The target was an AlpA family transcriptional regulator from Promicromonosporaceae.

Target sequence: MESQYKPDQSRFMTLTDVCKTLDVSSAIVYGLLRSGELPGIQVGPKKVWRIERSRFEEYIAAQYAQVRERIQRGEVE

Starting binder sequence: SIFEDILERIREANLAERARRHLEERLERAERAGLRREVFNRLAAIIEDLGEEGGDELMEELFDLLFDAFESQ

The two are predicted to dock like this:
Amino acid sequence: MESQYKPDQSRFMTLTDVCKTLDVSSAIVYGLLRSGELPGIQVGPKKVWRIERSRFEEYIAAQYAQVRERIQRGEVE
Amino acid sequence: SIFEDILERIREANLAERARRHLEERLERAERAGLRREVFNRLAAIIEDLGEEGGDELMEELFDLLFDAFESQ
Repeated sequence: MESQYKPDQSRFMTLTDVCKTLDVSSAIVYGLLRSGELPGIQVGPKKVWRIERSRFEEYIAAQYAQVRERIQRGEVE
Repeated sequence: SIFEDILERIREANLAERARRHLEERLERAERAGLRREVFNRLAAIIEDLGEEGGDELMEELFDLLFDAFESQ
């Protein structure tokens, strides 16, 4: 009997998961969530942050596009 | 003050003694930092480490306090 169980935990990332993935401080990611630049949801009575992986991938794509646009405008230093 | 708020949470958290003393020492040094950005950065690092010791809920709560404190002044 197969025992491979793979829960759906990869659909949502914690704030810490995002920090580790991007290799940036928690303050940076918290700021992104607080501003809404990185969309997230708050869960439970303590309102902890959870970030859907699809939204995270969309955020990454948007960052690539923004940097490319800045280079084209000559704003990268 | 944000320092007193964080210190109180360090003392209330169920931390190993070595971790608690280390975080208190860092908090004292952060209070003496000269530049506002440096103080913010040091406090944010302390809060992140508190989260590793005391859980994500504590970390996120303290970030709310930190951002509120630095946005108002």

All structures and all effects of sequence changes described here were predicted by computation, and none was measured.

## Phe63 to Trp

Changing binder phenylalanine 63 to tryptophan, in helix 4, was predicted to be neutral. Both rings lay against target Ser26, Ala27 and Tyr30, and tryptophan added a hydrogen bond to Ser26. This helical patch apparently had room for a larger aromatic group without rewarding it. The starting design remained the parent sequence.

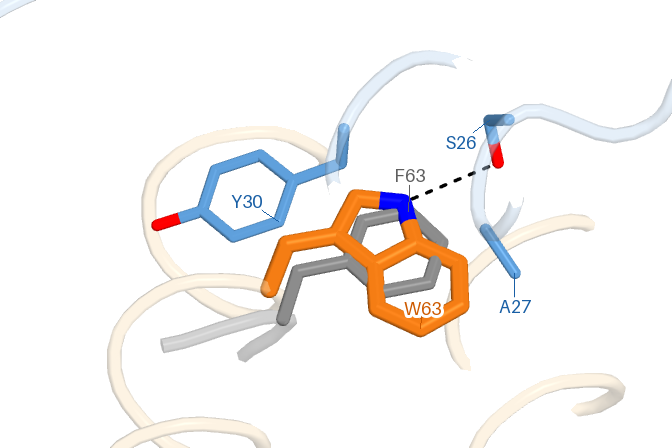
Phenylalanine 63 to tryptophan, with the old side chain in gray, the new one in orange, and target Ser26, Ala27 and Tyr30 in blue. The close-ups each come from a single predicted structure, whose polar contacts are dashed; a bond that most other predictions lack is treated as absent in the text.

## Glu57 to Asp

The edit of glutamate 57 to aspartate, also in helix 4, came out level in the prediction and was not kept. The shorter acid exchanged packing against target Lys46 and Val48 for a salt bridge with Lys46. Elsewhere, binder Glu48 gained a hydrogen bond to the backbone of target Ala27, and binder Asp56 gained one to target Thr16. These polar gains may have just offset the lost packing.

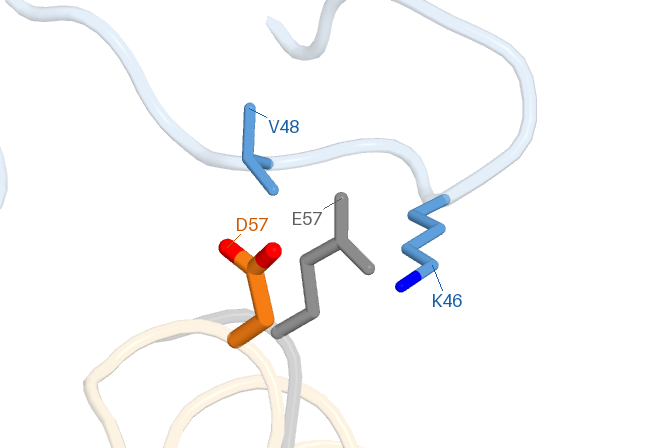
Glutamate 57 to aspartate, beside target Lys46 and Val48.

## Phe67 to Val

Changing phenylalanine 67 to valine was computed to be unfavorable. From helix 4, the ring had covered target Tyr30, Gly31 and Arg34, whereas the mutant could not be placed on the target with confidence. Glycine leaves an open spot on a helix surface, which valine was probably too short to fill.

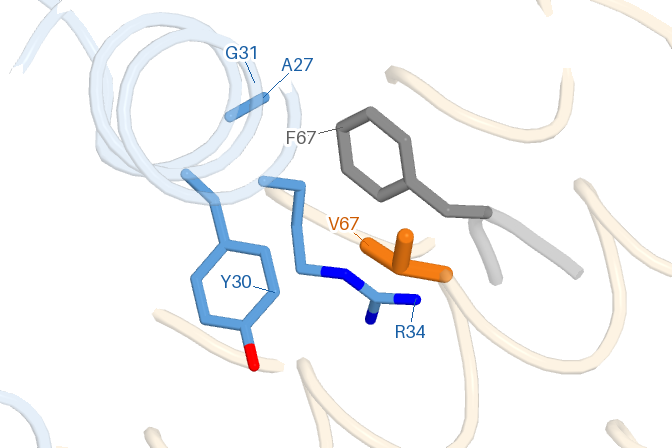
Phenylalanine 67 to valine, facing target Ala27, Tyr30, Gly31 and Arg34.

## Met59 to Trp

The edit of methionine 59 to tryptophan gave a poorer predicted binder. This helix 4 methionine had only grazed target Leu15, Thr16 and Ser26, yet the mutant had no reliable binding mode. A rigid double ring may not have fitted where a flexible chain did.

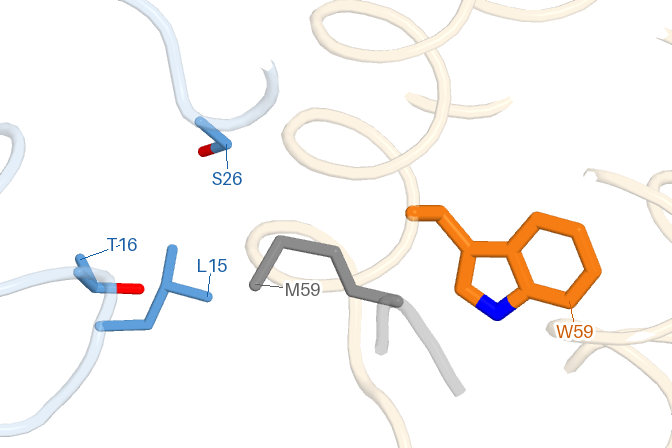
Methionine 59 to tryptophan, overlaid on the parent pose near target Leu15, Thr16 and Ser26.

## Asp64 to Arg

Changing aspartate 64 to arginine, a charge reversal in helix 4, came out far ahead in the prediction. Aspartate had made a hydrogen bond to target Tyr30 and a salt bridge with target Arg34. Arginine gave up both and merely brushed target Tyr30, Arg34, Lys46 and Lys47, while binder Asp56 gained a hydrogen bond to target Thr16.

These contacts did not explain the gain: the new positive charge sat among basic residues, and the same Asp56 bond had appeared in the Asp57 mutant without net benefit. The Arg64 mutant became the parent sequence.

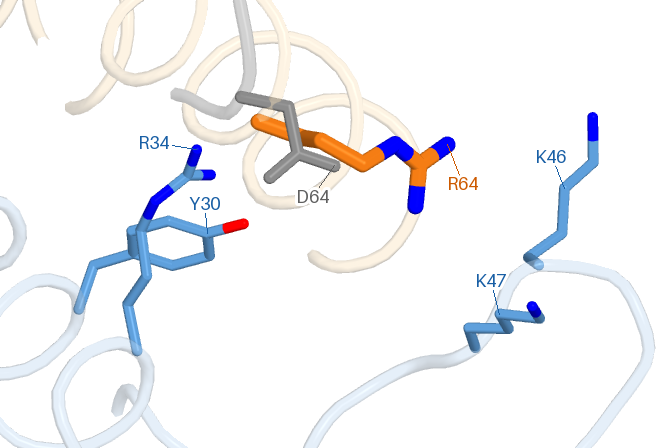
Aspartate 64 to arginine, among target Tyr30, Arg34, Lys46 and Lys47.

## Arg64 to Val

The edit of arginine 64 to valine was predicted to be strongly deleterious. Although arginine had only skimmed target Tyr30 and its basic neighbors, no dependable complex emerged with the small hydrophobic replacement. Sparse contacts evidently did not mean that the position was free to vary.

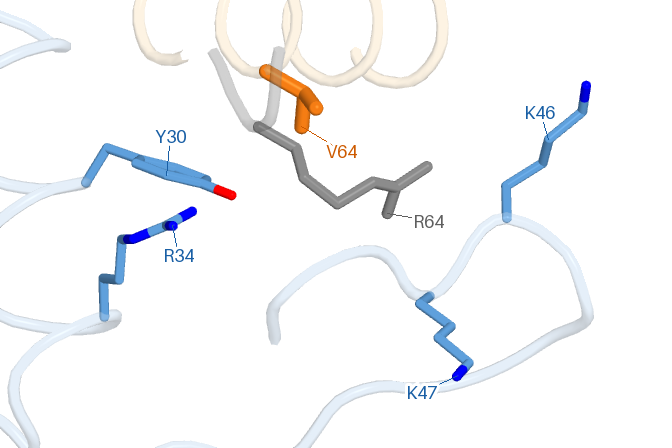
Arginine 64 to valine, superimposed on the parent pose with target Tyr30, Arg34, Lys46 and Lys47.

## Arg64 to Ile

Changing arginine 64 to isoleucine gave a much poorer predicted binder. Arginine's light contacts gave way to an uncertain placement of the whole binder. Isoleucine is a carbon larger than valine but likewise branched and nonpolar, and it may have been ill suited to such charged surroundings.

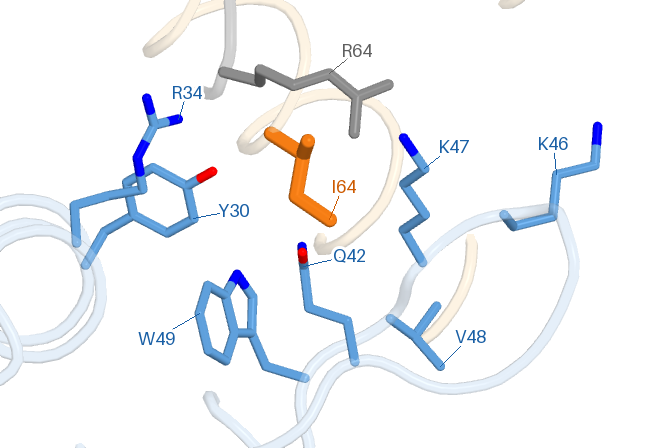
Arginine 64 to isoleucine, with target residues including Tyr30, Arg34, Lys46 and Lys47.

## Phe67 to Leu

With the edit of phenylalanine 67 to leucine, the design came out far behind in the prediction. The ring had rested on target Tyr30, Gly31 and Arg34, and the mutant found no well-defined position. Since leucine is also hydrophobic, the patch seemed to require the size or flat face of the ring.

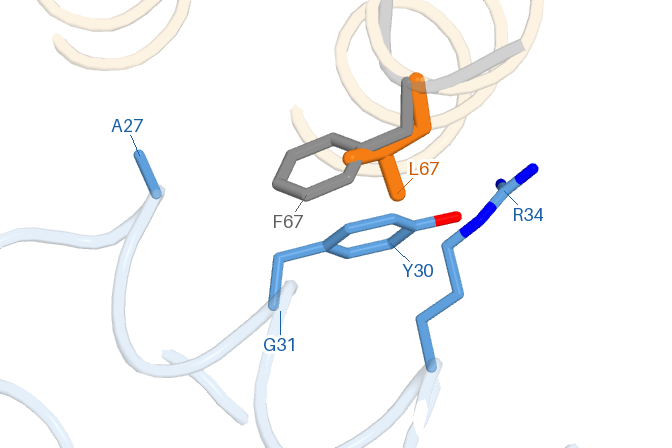
Phenylalanine 67 to leucine, overlaid on the parent pose against target Ala27, Tyr30, Gly31 and Arg34.

## Phe67 to Gln

Changing phenylalanine 67 to glutamine was computed to be highly unfavorable. An amide could in principle hydrogen-bond to target Tyr30 or Arg34, but no trustworthy arrangement was found. A flexible polar chain was presumably a poor substitute for the ring's broad contact around target Gly31.

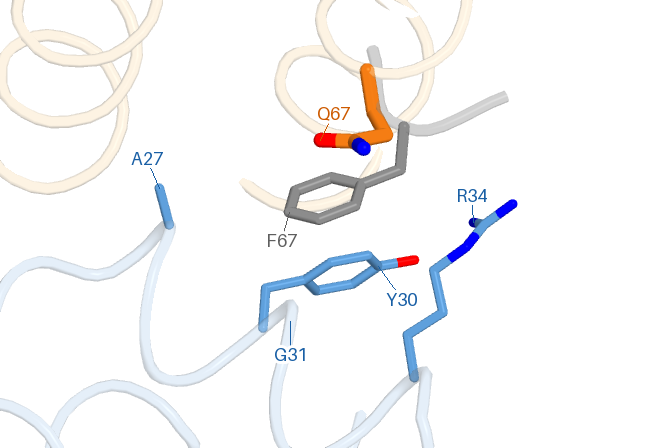
Phenylalanine 67 to glutamine, placed on the parent pose beside target Ala27, Tyr30, Gly31 and Arg34.

## Glu60 to Arg

The edit of glutamate 60 to arginine, in helix 4, was predicted to be very harmful. Glutamate had nestled against target Leu15, Val48 and Trp49 and hydrogen-bonded to the backbone of Trp49, in a strand. The mutant's binding mode was unresolved. A carboxylate can accept a hydrogen bond from a backbone amide and arginine's side chain cannot, so the edit probably removed an anchor.

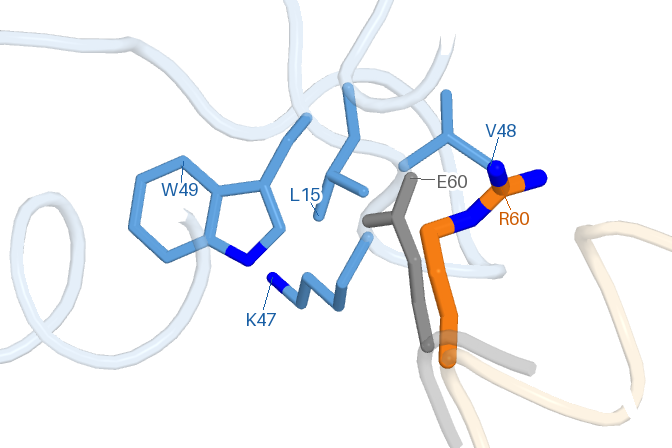
Glutamate 60 to arginine, near target Leu15, Lys47, Val48 and Trp49.

## Glu48 to Leu

Changing glutamate 48 to leucine, in helix 3, put the mutant far behind in the prediction. Glutamate had leaned against target Ser26, and with leucine the binder could not be reliably positioned. A polar partner may have suited the serine better, although this modest contact hardly accounted for so large a loss.

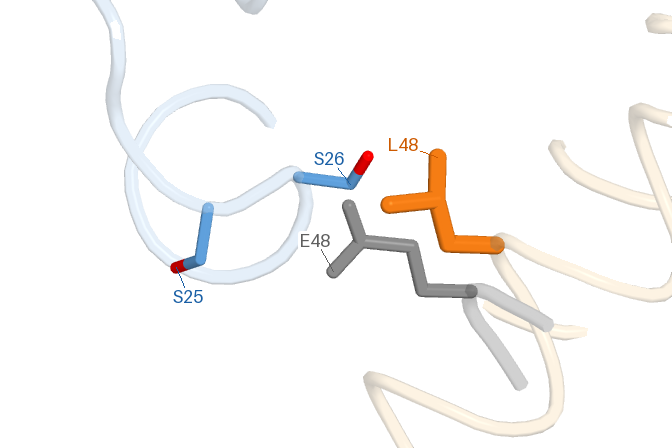
Glutamate 48 to leucine, next to target Ser25 and Ser26.

## Arg64 to Tyr

The edit of arginine 64 to tyrosine was computed to be strongly unfavorable. Arginine had reached loosely toward target Tyr30, Arg34, Lys46 and Lys47, while the mutant yielded no convincing complex. A large side chain with a polar tip was apparently not enough to stand in for it.

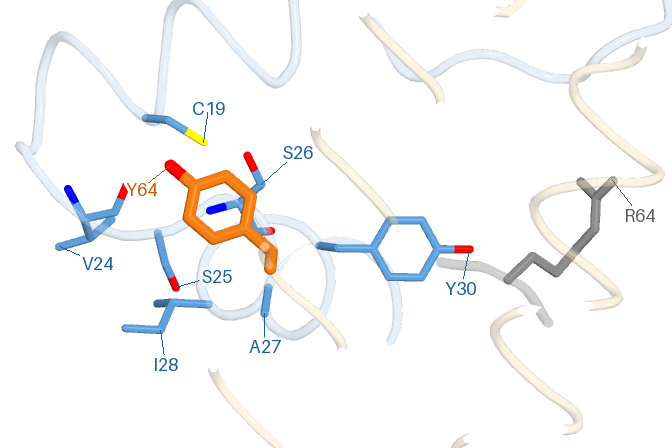
Arginine 64 to tyrosine, overlaid on the parent pose with target residues including Ser26, Ala27 and Tyr30.

## Phe67 to Val alongside Arg64

Changing phenylalanine 67 to valine, this time in the parent sequence carrying Arg64, was predicted to be highly deleterious. Without the ring over target Tyr30, Gly31 and Arg34, the binder's placement was again uncertain. The gain at position 64 had not made the phenylalanine dispensable.

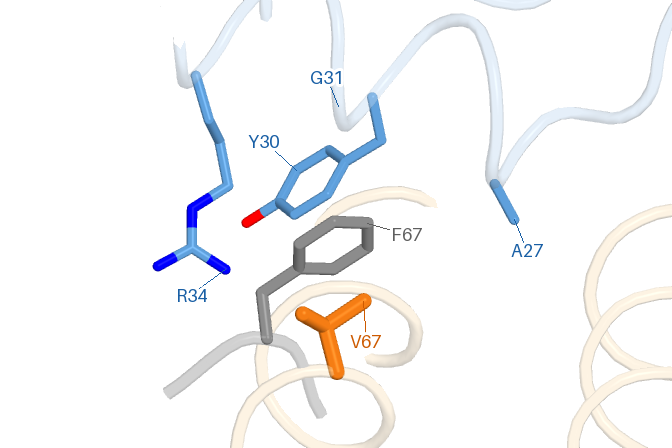
Phenylalanine 67 to valine, shown with target Ala27, Tyr30, Gly31 and Arg34.

## Arg64 to Glu

The edit of arginine 64 to glutamate produced a far poorer predicted binder. In place of arginine's glancing contacts, glutamate formed a hydrogen bond to target Tyr30 and a salt bridge with target Arg34, as the original aspartate had. Both acids thus looked more complementary than arginine and fared much worse, for reasons the contacts did not reveal.

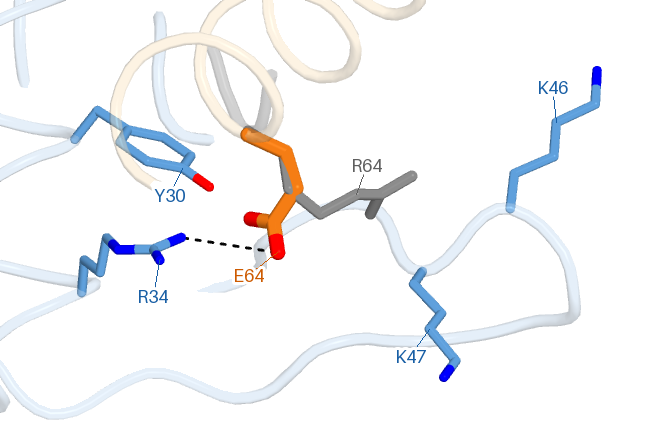
Arginine 64 to glutamate, beside target Tyr30, Arg34, Lys46 and Lys47.

## Arg64 to Thr

Changing arginine 64 to threonine came out behind in the prediction, though by less than the other replacements for arginine. Threonine hydrogen-bonded to target Tyr30, which arginine had only brushed, and binder Glu48 gained a hydrogen bond to the backbone of target Ser26. As threonine resembles valine in shape, its uncharged hydroxyl may have softened the loss.

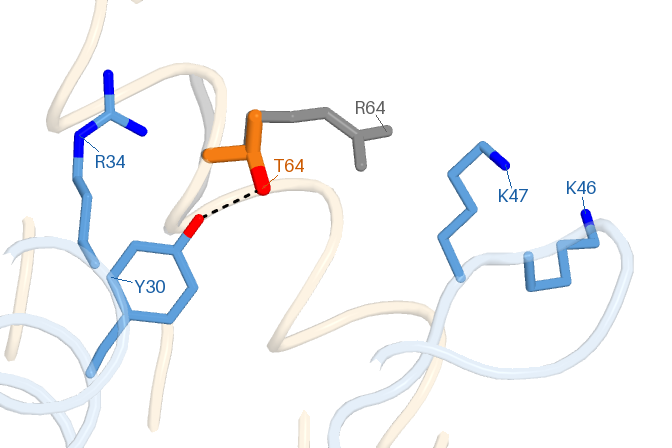
Arginine 64 to threonine, near target Tyr30, Arg34, Lys46 and Lys47.

## Met59 to Asn

The edit of methionine 59 to asparagine was predicted to be harmful. Of methionine's faint contacts with target Leu15, Thr16 and Ser26, only the last remained. New hydrogen bonds from binder Glu48 to the side chain and backbone of target Ser26 did not compensate. Taken with the tryptophan mutant, this suggested a preference for a slender, flexible, nonpolar chain.

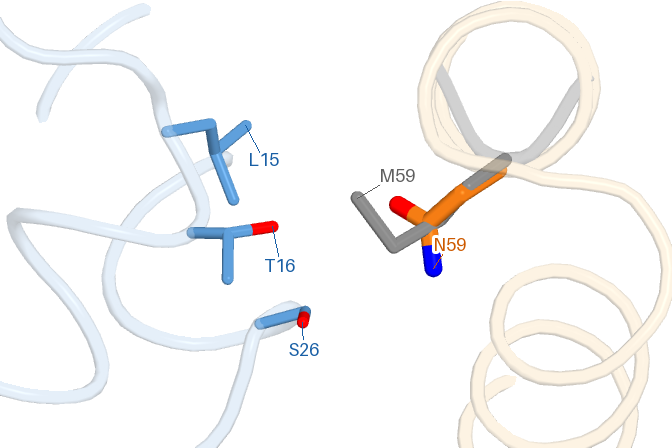
Methionine 59 to asparagine, with target Leu15, Thr16 and Ser26.

## Asp56 to Leu

Changing aspartate 56 to leucine, in helix 4, was computed to be very unfavorable. Aspartate had hydrogen-bonded to target Thr16, and the mutant lacked a clear binding mode. Leucine has a similar branched outline but no polar side-chain atoms, which pointed to a need for hydrogen bonding or charge here.

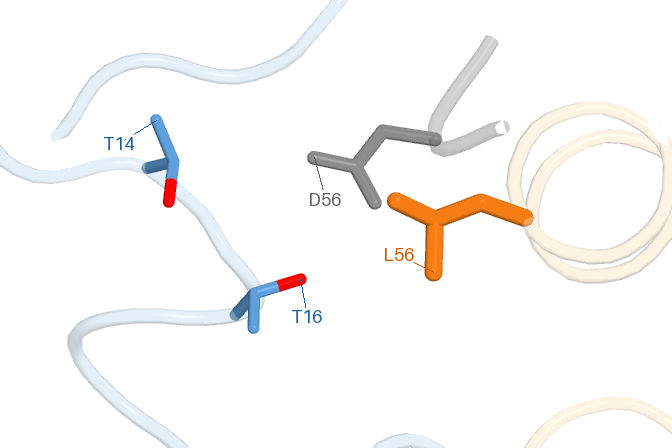
Aspartate 56 to leucine, beside target Thr14 and Thr16.

## Asp56 to Phe

The edit of aspartate 56 to phenylalanine left the design far behind in the prediction. The ring could not reproduce aspartate's hydrogen bond to target Thr16, and the modelled complex was unreliable. A larger nonpolar surface seemed no more useful than leucine's.

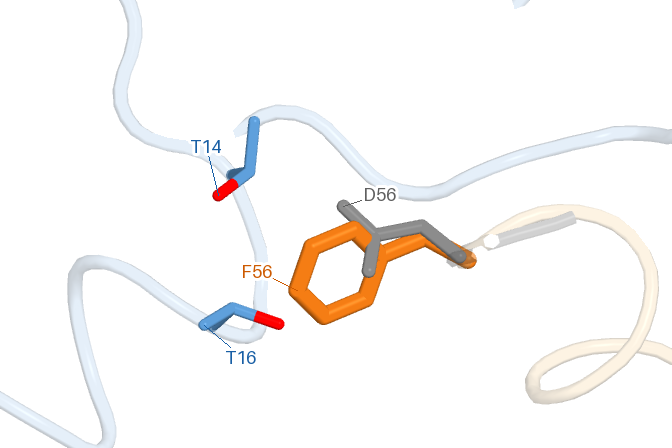
Aspartate 56 to phenylalanine, superimposed on the parent pose near target Thr14 and Thr16.

## Asp56 to Glu

Changing aspartate 56 to glutamate was predicted to be beneficial. Where aspartate had hydrogen-bonded to target Thr16, glutamate bonded to the backbone of both Leu15 and Thr16. These residues began a target helix, a place where exposed backbone amides typically welcome a carboxylate. The extra methylene probably gave the acid the reach to cap that helix, and the edit was kept.

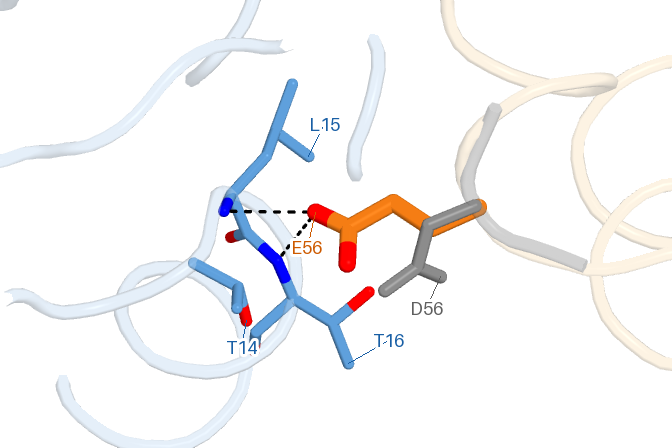
Aspartate 56 to glutamate, with target Thr14, Leu15 and Thr16.

## The final design and the target's preferences

The best design carried two edits, aspartate 64 to arginine and aspartate 56 to glutamate. It came out far ahead of the starting design in the prediction, with a confidently modelled interface.

Final binder sequence: SIFEDILERIREANLAERARRHLEERLERAERAGLRREVFNRLAAIIEDLGEEGGEELMEELFRLLFDAFESQ

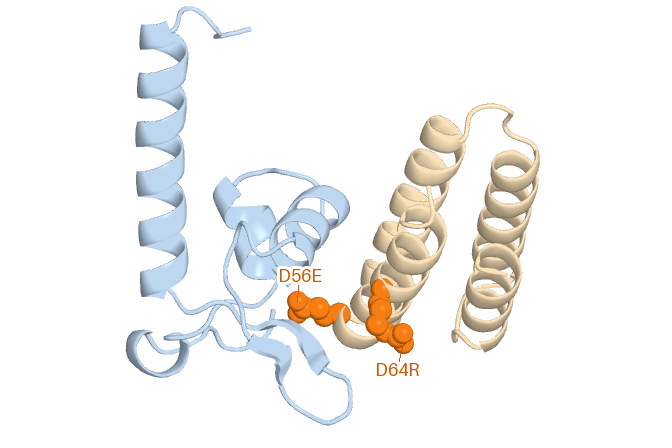
The final complex, with the target in pale blue, the binder in pale orange, and the edited side chains Glu56 and Arg64 as orange spheres.

The predictions favored an interface carried by binder helix 4, with acids directed at the target's backbone: Glu56 at Leu15 and Thr16, and Glu60 at Trp49. They also favored aromatic rings along the target helix spanning Ser26 to Arg34. Binder position 63 accepted phenylalanine or tryptophan, while position 67 preferred phenylalanine to every alternative tried. Arginine was the best residue tested at position 64, despite its slight contacts.

Around this core, binder Glu48 and Met59 rested against target Ser26 and were best retained, and either acid served at position 57 near target Lys46. Binder Asp68 and Glu71 formed salt bridges with target Arg34, but their importance went untested.

The changes to avoid, by these predictions, were nonpolar residues at binder positions 48 and 56, a charge reversal at 60, bulky or short polar residues at 59, and loss of the ring at 67. At position 64, hydrophobic residues and tyrosine were strongly disfavored and threonine less so, while acids fell far behind even though they formed a salt bridge with the target.